How does a small helical protein hold on to a surface that is part grease and part charge? The site we are looking at has strands bearing leucine, valine and tyrosine, bordered by loops that mix acids, bases, amides and tryptophans. A partner has to cover the nonpolar parts while repaying the polar groups for the water they lose.

The target is a GNAT family N-acetyltransferase from Actinomycetes, or possibly one domain of it: MPTQWFELEEPDDYLDLEITEPERAFVEALRSHTAQWPSQGAGGEISRPETGDALLAYITLSDPETPLSLIDIGVHLSGDQLRGDRLHNQLFTLPDRPSAWALNAEGRPQELARRTAEWMRTALHRPVVLYVWLHDGYAYAARYAFADRDETLSQLYNRQYAPDGQAEALTEAGHAHGRGWIQTTGLPTPDLYLHIRGNLDRAALPSGIRATTQRGPIAGVWYE

We start from this minibinder of three helices: PITLEEFLDIVDLYPLTSGEARELLEEVPDLTEETKEELLEAIAKKSEEMFRQIISAIEKRLS

Predicted complex (target, then binder):
Amino acid sequence: MPTQWFELEEPDDYLDLEITEPERAFVEALRSHTAQWPSQGAGGEISRPETGDALLAYITLSDPETPLSLIDIGVHLSGDQLRGDRLHNQLFTLPDRPSAWALNAEGRPQELARRTAEWMRTALHRPVVLYVWLHDGYAYAARYAFADRDETLSQLYNRQYAPDGQAEALTEAGHAHGRGWIQTTGLPTPDLYLHIRGNLDRAALPSGIRATTQRGPIAGVWYE
Amino acid sequence: PITLEEFLDIVDLYPLTSGEARELLEEVPDLTEETKEELLEAIAKKSEEMFRQIISAIEKRLS
Repeated sequence: MPTQWFELEEPDDYLDLEITEPERAFVEALRSHTAQWPSQGAGGEISRPETGDALLAYITLSDPETPLSLIDIGVHLSGDQLRGDRLHNQLFTLPDRPSAWALNAEGRPQELARRTAEWMRTALHRPVVLYVWLHDGYAYAARYAFADRDETLSQLYNRQYAPDGQAEALTEAGHAHGRGWIQTTGLPTPDLYLHIRGNLDRAALPSGIRATTQRGPIAGVWYE
Repeated sequence: PITLEEFLDIVDLYPLTSGEARELLEEVPDLTEETKEELLEAIAKKSEEMFRQIISAIEKRLS
């Protein structure tokens, strides 16, 4: 586990990535701006995506009890231009349609690193919850979400435990992706939630929803 | 057929089995076989782990 954000394991890792001098300045400044961040459950990565010439810096937000990636958030540095957004899984490419919280900046490496760190810190504080739907005592659906704006991070629907006929009705009503991946946005109000990480005070939870076990993902980290 | 972007949007949001991922990826044009296998290998491993951990977390938190 890295002890510092954006840590490179060996001094010659910069050479393997073919890091230019401005890119080195960016990375060193980013490491400096993130040096006091809590190290638990974090690391950040510096790499090059398979496509394009940009330098990639990204972080992964996960459920700390189930170390599954929920979202990758990062920046592509190309010359003096910086573009940041959620990143597509596996390829770390920027989405065709920018998110509402995308970062766009131009400037010197040190300023771009400062803006990257601020932008990432904001994302790390966003409330993440796991919503759960129950039927006959079994969990049949779950959704990880940024709870401040109800943005889905990852979702699961288990037809075996769902109410009879529900999946078919949801598909008919247009609440399915592709060939039947059910969108949990079409479900009734979730039965309960768990606080996963981030600042729950910023959440817009459904009225009257019950917490199952209230805990922060890492005690005292990113609550504020 | 679907675009790579559409494929990635699905795999960002859903834990797919490796069979589901393979079927969906076959609808994406213009990928080399090497790129397809790299995507499938990473998605299958992550998707299986995510699926098991999501189910386990739900069951653990309900007890």

Every structure and binding outcome here is computed, and none is measured. Swaps are always in the binder, and the residues they touch belong to the target.

Our first trial puts serine in place of Glu5, in helix 1, and arginine in place of Phe51, in helix 3. Glu5 hydrogen-bonds to the target's His88 and the backbone of Asp96, close to that aspartate's negative charge, while Phe51 rests on Leu156. Should the binder carry both swaps, its predicted affinity rises sharply, and this becomes the best design so far. Ser5 keeps those hydrogen bonds, and Arg51 still meets Leu156. Removing the repulsion between acids plausibly helps, though the swaps cannot be credited separately.

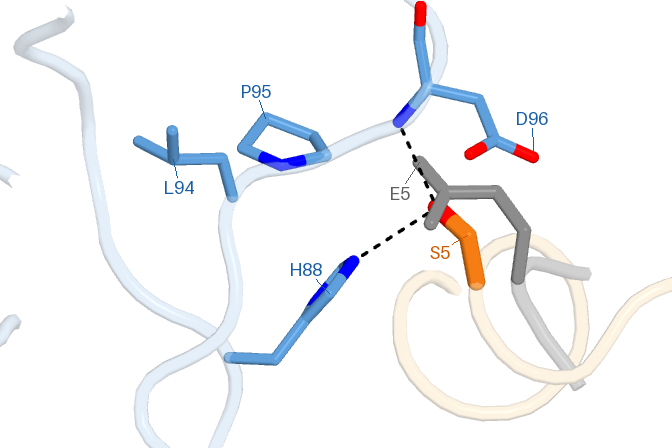
Serine in place of Glu5 near the target's His88 and Asp96, with the old side chain gray, the new one orange and target residues blue. Dashes in these pictures mark polar contacts in a single prediction; the text counts only contacts that most of the models share.

Next come serine in place of Asp12 and aspartate in place of Gln53. Asp12, in helix 1, forms a salt bridge with the target's Arg86 and hydrogen bonds with His88 and the Asn89 backbone. Gln53, in helix 3, bonds to Thr66 and lies against Leu68. Predicted binding after these swaps is greatly reduced. Ser12 keeps only the backbone bond, and Asp53 just grazes Leu68. Lost charge at one position and lost reach at the other may both matter.

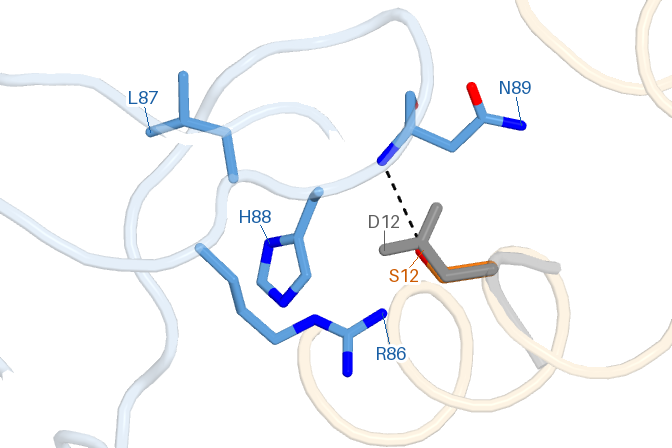
Serine in place of Asp12, with the target's Arg86, His88 and Asn89.

Now take phenylalanine in place of Leu16 and asparagine in place of Ile58. Leu16, in the loop after helix 1, leans on the target's Trp181, and Ile58, in helix 3, on Val132 and Trp222. These swaps, placed in the best design so far, shift predicted binding very unfavorably. No reliable bound arrangement emerges, so we have no new contacts to read. An amide on a greasy patch is one suspect, and a bulky ring in the loop another.

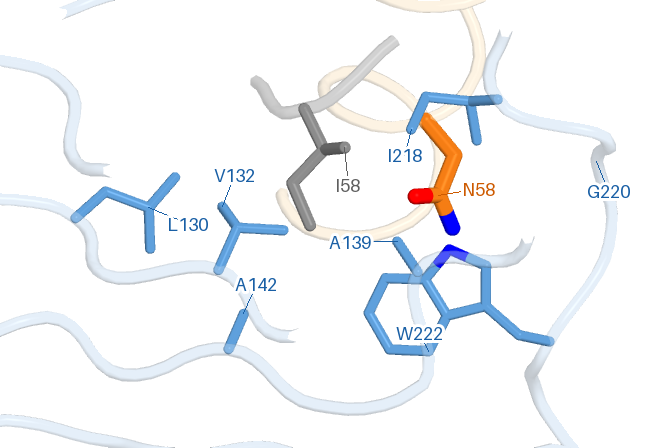
Asparagine in place of Ile58, the variant laid onto the earlier design's pose, near the target's Val132, Ala142 and Trp222.

The following trial has isoleucine in place of Leu16 and glutamine in place of Arg51, residues that touch the target's Trp181 and Leu156 respectively. According to the prediction, this variant binds worse than the best design so far. Both new residues keep the same partners, so the contacts do not explain the decline.

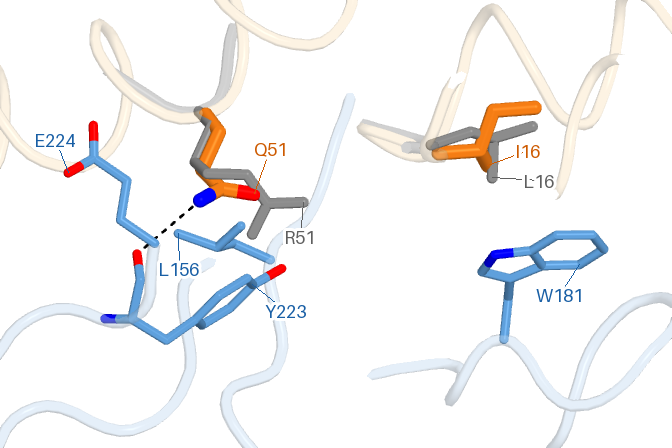
Glutamine in place of Arg51 and isoleucine in place of Leu16, with the target's Leu156 and Trp181.

Consider histidine in place of Glu23, in helix 2, and asparagine in place of Arg61, near the end of helix 3. Each original forms a salt bridge, Glu23 with the target's Arg179 and Arg61 with Asp63. As long as these swaps are included, the binder is expected to underperform the best design so far. His23 hardly reaches Arg179, and Asn61 turns to Thr212 and Gln214. A new hydrogen bond to Thr212 apparently cannot make up for the lost charge pairs.

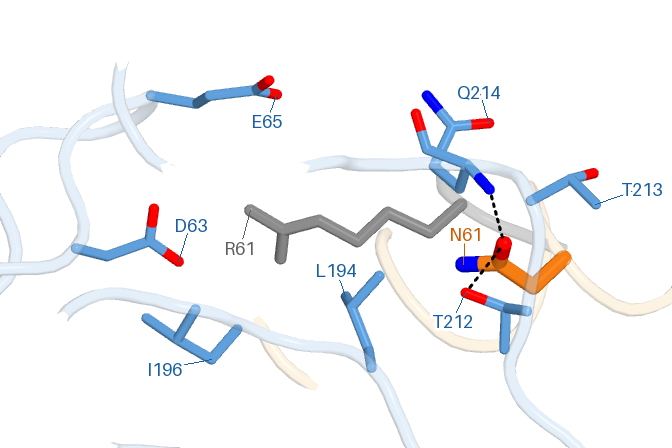
Asparagine in place of Arg61, with the target's Asp63, Thr212 and Gln214.

In the middle of helix 3, we try phenylalanine in place of Ile54 and valine in place of Ile55. Ile54 touches the target's Tyr144 and Leu156, and Ile55 touches Leu156, Trp222 and Tyr223. Should the binder carry this pair, its predicted affinity rises, and we carry both forward. Phe54 keeps the old partners and adds Leu68, Leu130, Ala142, Ser154 and Gln155, while Val55 retains just Trp222. The broad ring seems to fill a largely nonpolar hollow, although this trial alone cannot assign the credit.

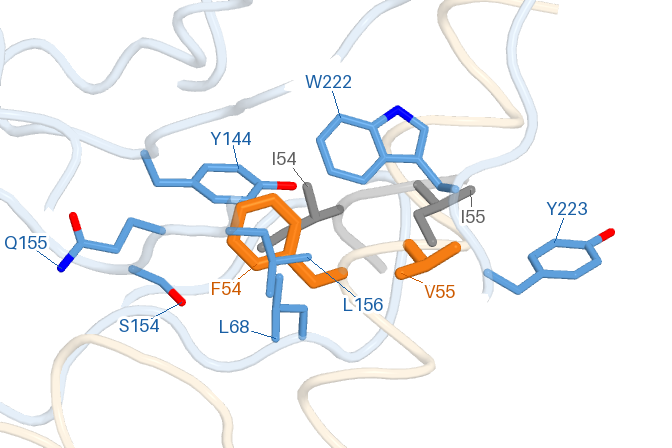
Phenylalanine in place of Ile54 and valine in place of Ile55, with the target's Leu68, Tyr144, Leu156 and Trp222.

Then come valine in place of Leu8 and histidine in place of Arg61. Leu8, in helix 1, sits against the target's His88 and Leu91, and Arg61 pairs with Asp63. Binding after these swaps is reduced in the prediction. The shorter Val8 loses Leu91. His61 gains nonpolar neighbors but offers Asp63 only a hydrogen bond, probably a poor substitute for a full positive charge.

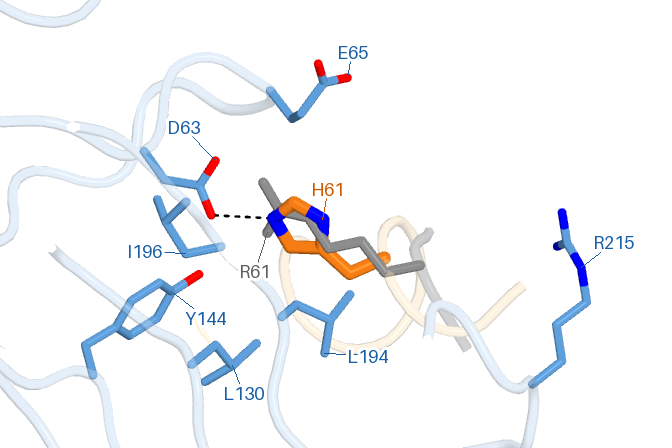
Histidine in place of Arg61, with the target's Asp63, Glu65, Leu130 and Ile196.

Next we have isoleucine in place of Val55, which touches the target's Trp222, and methionine in place of Leu62, which touches Val132 and Ile218 from the end of helix 3. Placed in the best design so far, they leave predicted binding about where it was, and neither is kept. Ile55 still meets Trp222, and Met62 trades Val132 for Leu192. Both positions seem to tolerate modest changes among flexible or branched nonpolar side chains.

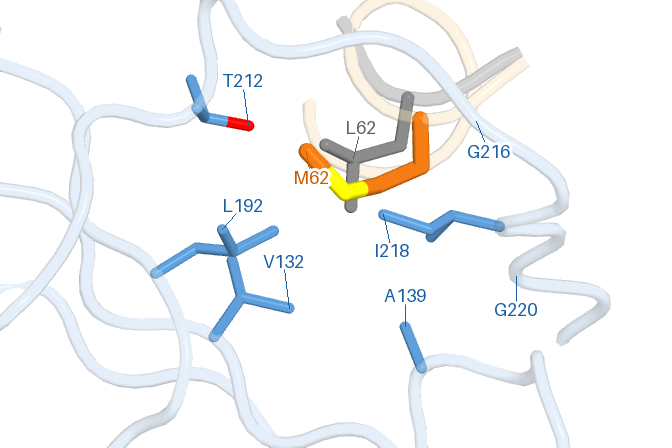
Methionine in place of Leu62, with the target's Val132, Leu192 and Ile218.

Now for arginine in place of Glu23 and tryptophan in place of Glu59. Glu23 pairs with the target's Arg179, while Glu59, in helix 3, only brushes Val221, Trp222 and Tyr223. According to the prediction, this variant binds far worse than the best design so far. The binder shifts on the target, Arg23 finds no lasting partner, and Trp59 makes only glancing contact. Facing an arginine with another arginine is a likely cost, though the tryptophan may contribute.

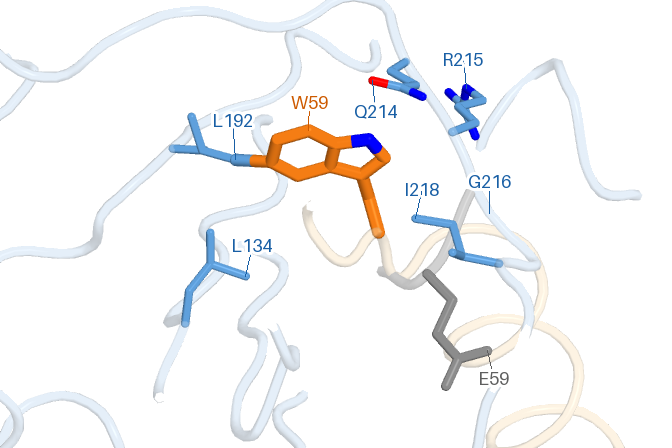
Tryptophan in place of Glu59, the old binder laid onto the new pose, near the target's Arg215 and Ile218.

Here is a single swap, valine in place of Pro15, which sits just after helix 1 against the target's Leu156. As long as it is included, the binder is expected to outbind the best design so far, so we keep it. Val15 itself only skims Ser154 and Gln155, which does not explain the gain. Farther off, the binder's Thr3 gains a hydrogen bond to the target's Asp96, though other contacts are lost. Perhaps freeing the backbone from proline's ring lets helix 1 settle differently.

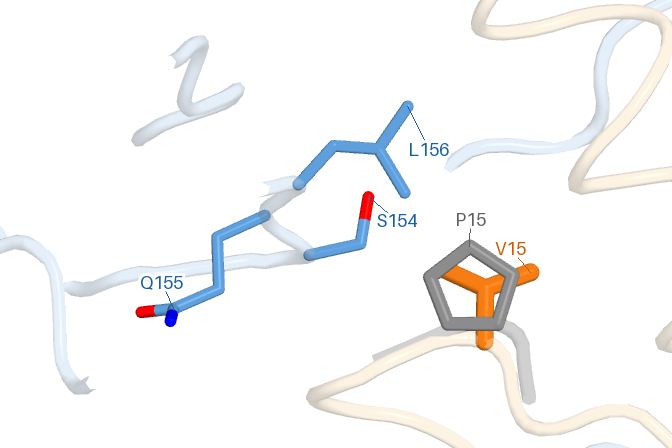
Valine in place of Pro15, with the target's Ser154, Gln155 and Leu156.

We move to threonine in place of Tyr14 and phenylalanine in place of Leu62. Tyr14, at the end of helix 1, nestles among the target's Gln155, His177, Trp181, Ile182 and Gln183, hydrogen-bonding to His177 and the Trp181 backbone. Leu62 touches Val132 and Ile218. Should the binder carry these swaps, its predicted affinity falls steeply. Thr14 bonds to Gln155 and Gln183 but gives up His177, Trp181 and Ile182, while Phe62 broadens its contacts. That points toward the missing tyrosine ring, without clearing the phenylalanine.

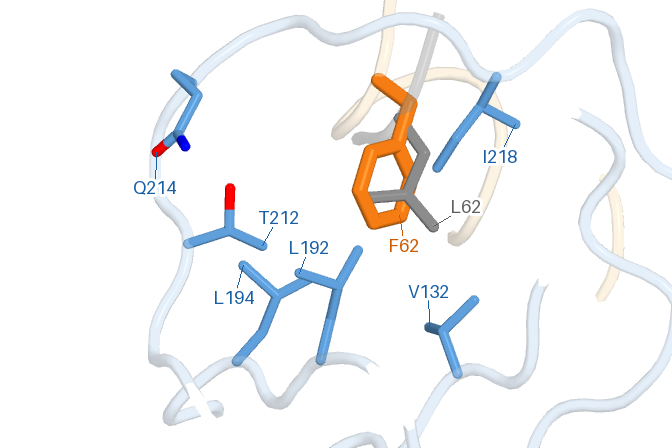
Phenylalanine in place of Leu62, with the target's Val132, Leu192, Leu194 and Ile218.

Another trial combines valine in place of Ser5 with lysine in place of Tyr14. Ser5 bonds to the target's His88 and Asp96, and Tyr14 occupies its niche by His177 and Trp181. Predicted binding after these swaps is greatly reduced, and the complex has no trustworthy arrangement. Valine lacks serine's hydroxyl and lysine lacks tyrosine's flat ring, so either could be responsible.

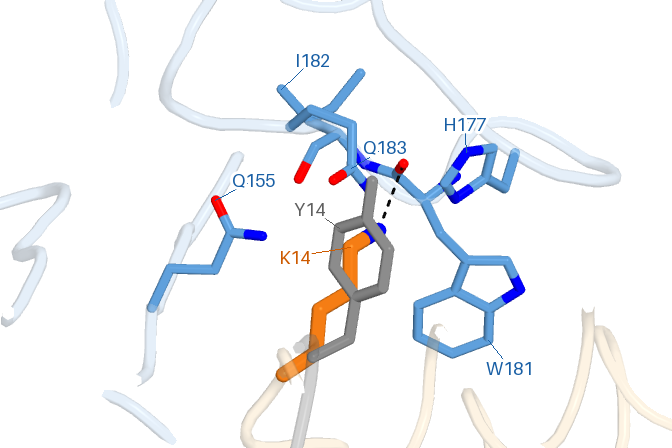
Lysine in place of Tyr14, with the target's Gln155, His177 and Trp181.

What about tyrosine in place of Leu8 and glutamine in place of Leu16? Leu8 lies against the target's His88, Gln90 and Leu91, and Leu16 against Trp181. These swaps, placed in the best design so far, move predicted binding strongly in the unfavorable direction. Tyr8 exchanges Gln90 for Asn89, and Gln16 stays on Trp181. Such small changes say little about the cause, though a polar amide may suit the tryptophan less well than leucine does.

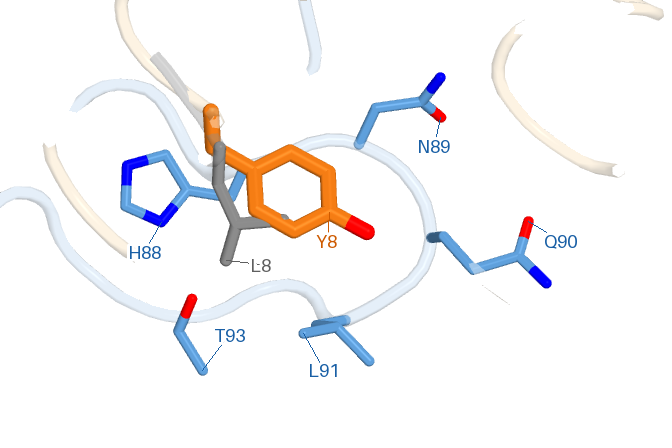
Tyrosine in place of Leu8, with the target's His88, Asn89, Gln90 and Leu91.

Next is isoleucine in place of Phe54, whose ring spans the hollow around the target's Leu68, Leu130, Ala142, Tyr144 and Leu156. According to the prediction, this variant binds far worse than the best design so far. Ile54 touches only Ala142, and the whole binder shifts. With nothing else swapped, we can attribute the loss to this position, where the ring probably holds helix 3 in its seat.

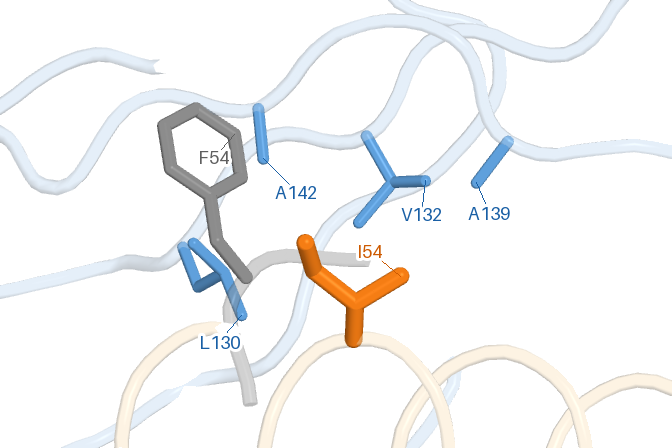
Isoleucine in place of Phe54, the old binder laid onto the new pose, with the target's Leu130, Val132 and Ala142.

Now we put alanine in place of Glu20 and lysine in place of Arg51. Glu20, in helix 2, rests on the target's Trp181, and Arg51 by now only grazes Leu156 and Glu224. As long as these swaps are included, the binder is expected to fall far short of the best design so far. Neither new residue keeps a steady contact, and the binder moves. Uncovering Trp181 may matter, and since lysine preserves the charge at 51, any role for arginine there presumably goes beyond charge.

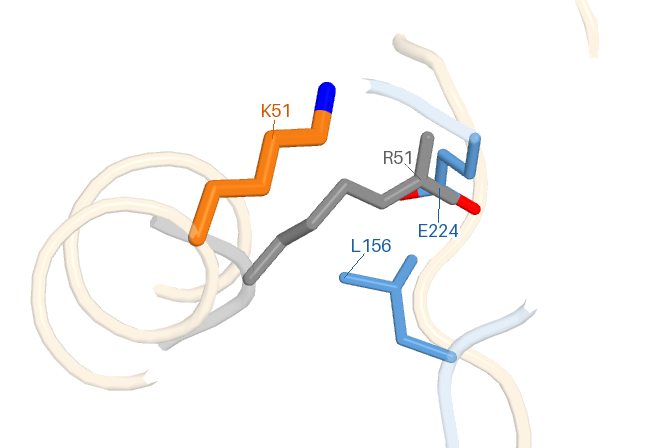
Lysine in place of Arg51, the old binder laid onto the new pose, with the target's Leu156 and Glu224.

Take aspartate in place of Ser5, beside the target's His88 and Asp96, and tyrosine in place of Arg61, the partner of Asp63. Should the binder carry both, its predicted affinity drops sharply. Asp5 still forms hydrogen bonds but brings a negative charge back beside Asp96. Tyr61 leaves Asp63 for Arg215. Renewed repulsion and a broken salt bridge both fit what we have seen at these positions.

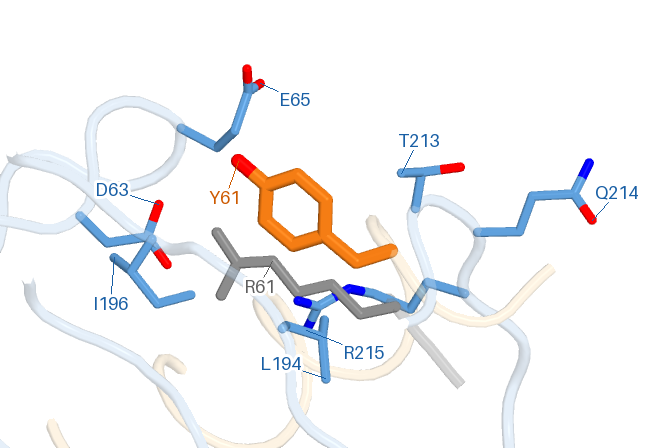
Tyrosine in place of Arg61, with the target's Asp63, Glu65 and Arg215.

We turn to glycine in place of Leu8 and isoleucine in place of Lys46. Leu8 covers the target's His88, Gln90 and Leu91, while Lys46, in helix 3, pairs with Asp72 and bonds to the Asn89 backbone. Binding after these swaps is greatly reduced in the prediction. The binder shifts, Gly8 scarcely touches the loop, and Ile46 simply rests on Gln90. Lost packing, a lost salt bridge and glycine's tendency to loosen helices could all contribute.

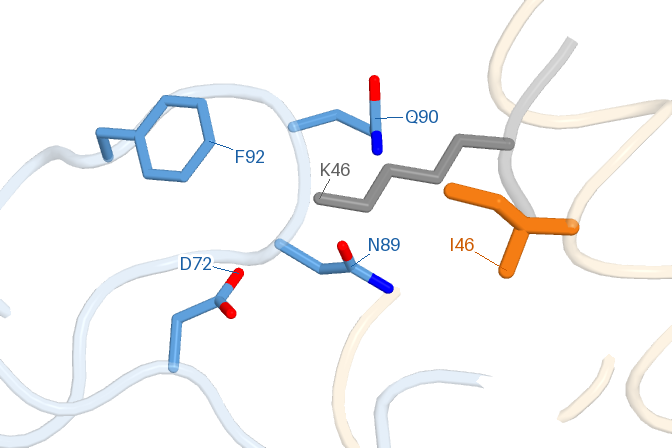
Isoleucine in place of Lys46, with the target's Asp72, Asn89 and Gln90.

The best design overall, then, carries Ser5, Val15, Arg51, Phe54 and Val55. It is predicted to bind far better than the starting design, with a confidently modelled interface.

Its sequence is: PITLSEFLDIVDLYVLTSGEARELLEEVPDLTEETKEELLEAIAKKSEEMRRQFVSAIEKRLS

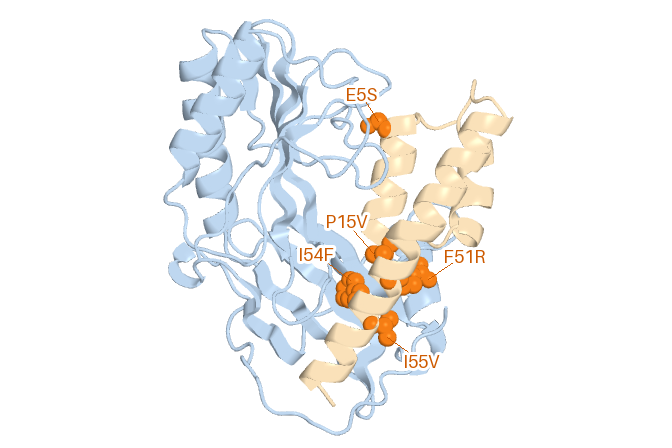
The whole final complex, target pale blue and binder pale orange, with side chains that differ from the start as orange spheres.

So what does this target want? The predictions most directly favor phenylalanine at binder position 54, in the hollow by the target's Tyr144 and Leu156, and valine over proline at 15. The remaining lessons come from paired swaps and are less certain. They favor tyrosine at 14 against the target's His177 and Trp181, leucine at 8 and 16, and medium-sized nonpolar side chains at 55, 58 and 62. Glu20 and Arg51 appear worth keeping, as does Gln53 for its reach to the target's Thr66.

Around that core, the predictions favor matched charges: the binder's Glu23 with the target's Arg179, Lys46 with Asp72, and Arg61 with Asp63. They also favor hydrogen bonds to the target's loop from His88 to Asp96, made by an aspartate at 12 and a small, neutral serine at 5. What they discourage is an acid at 5, a base at 23, a polar group at 58, and smaller side chains where the rings at 14 and 54 now sit.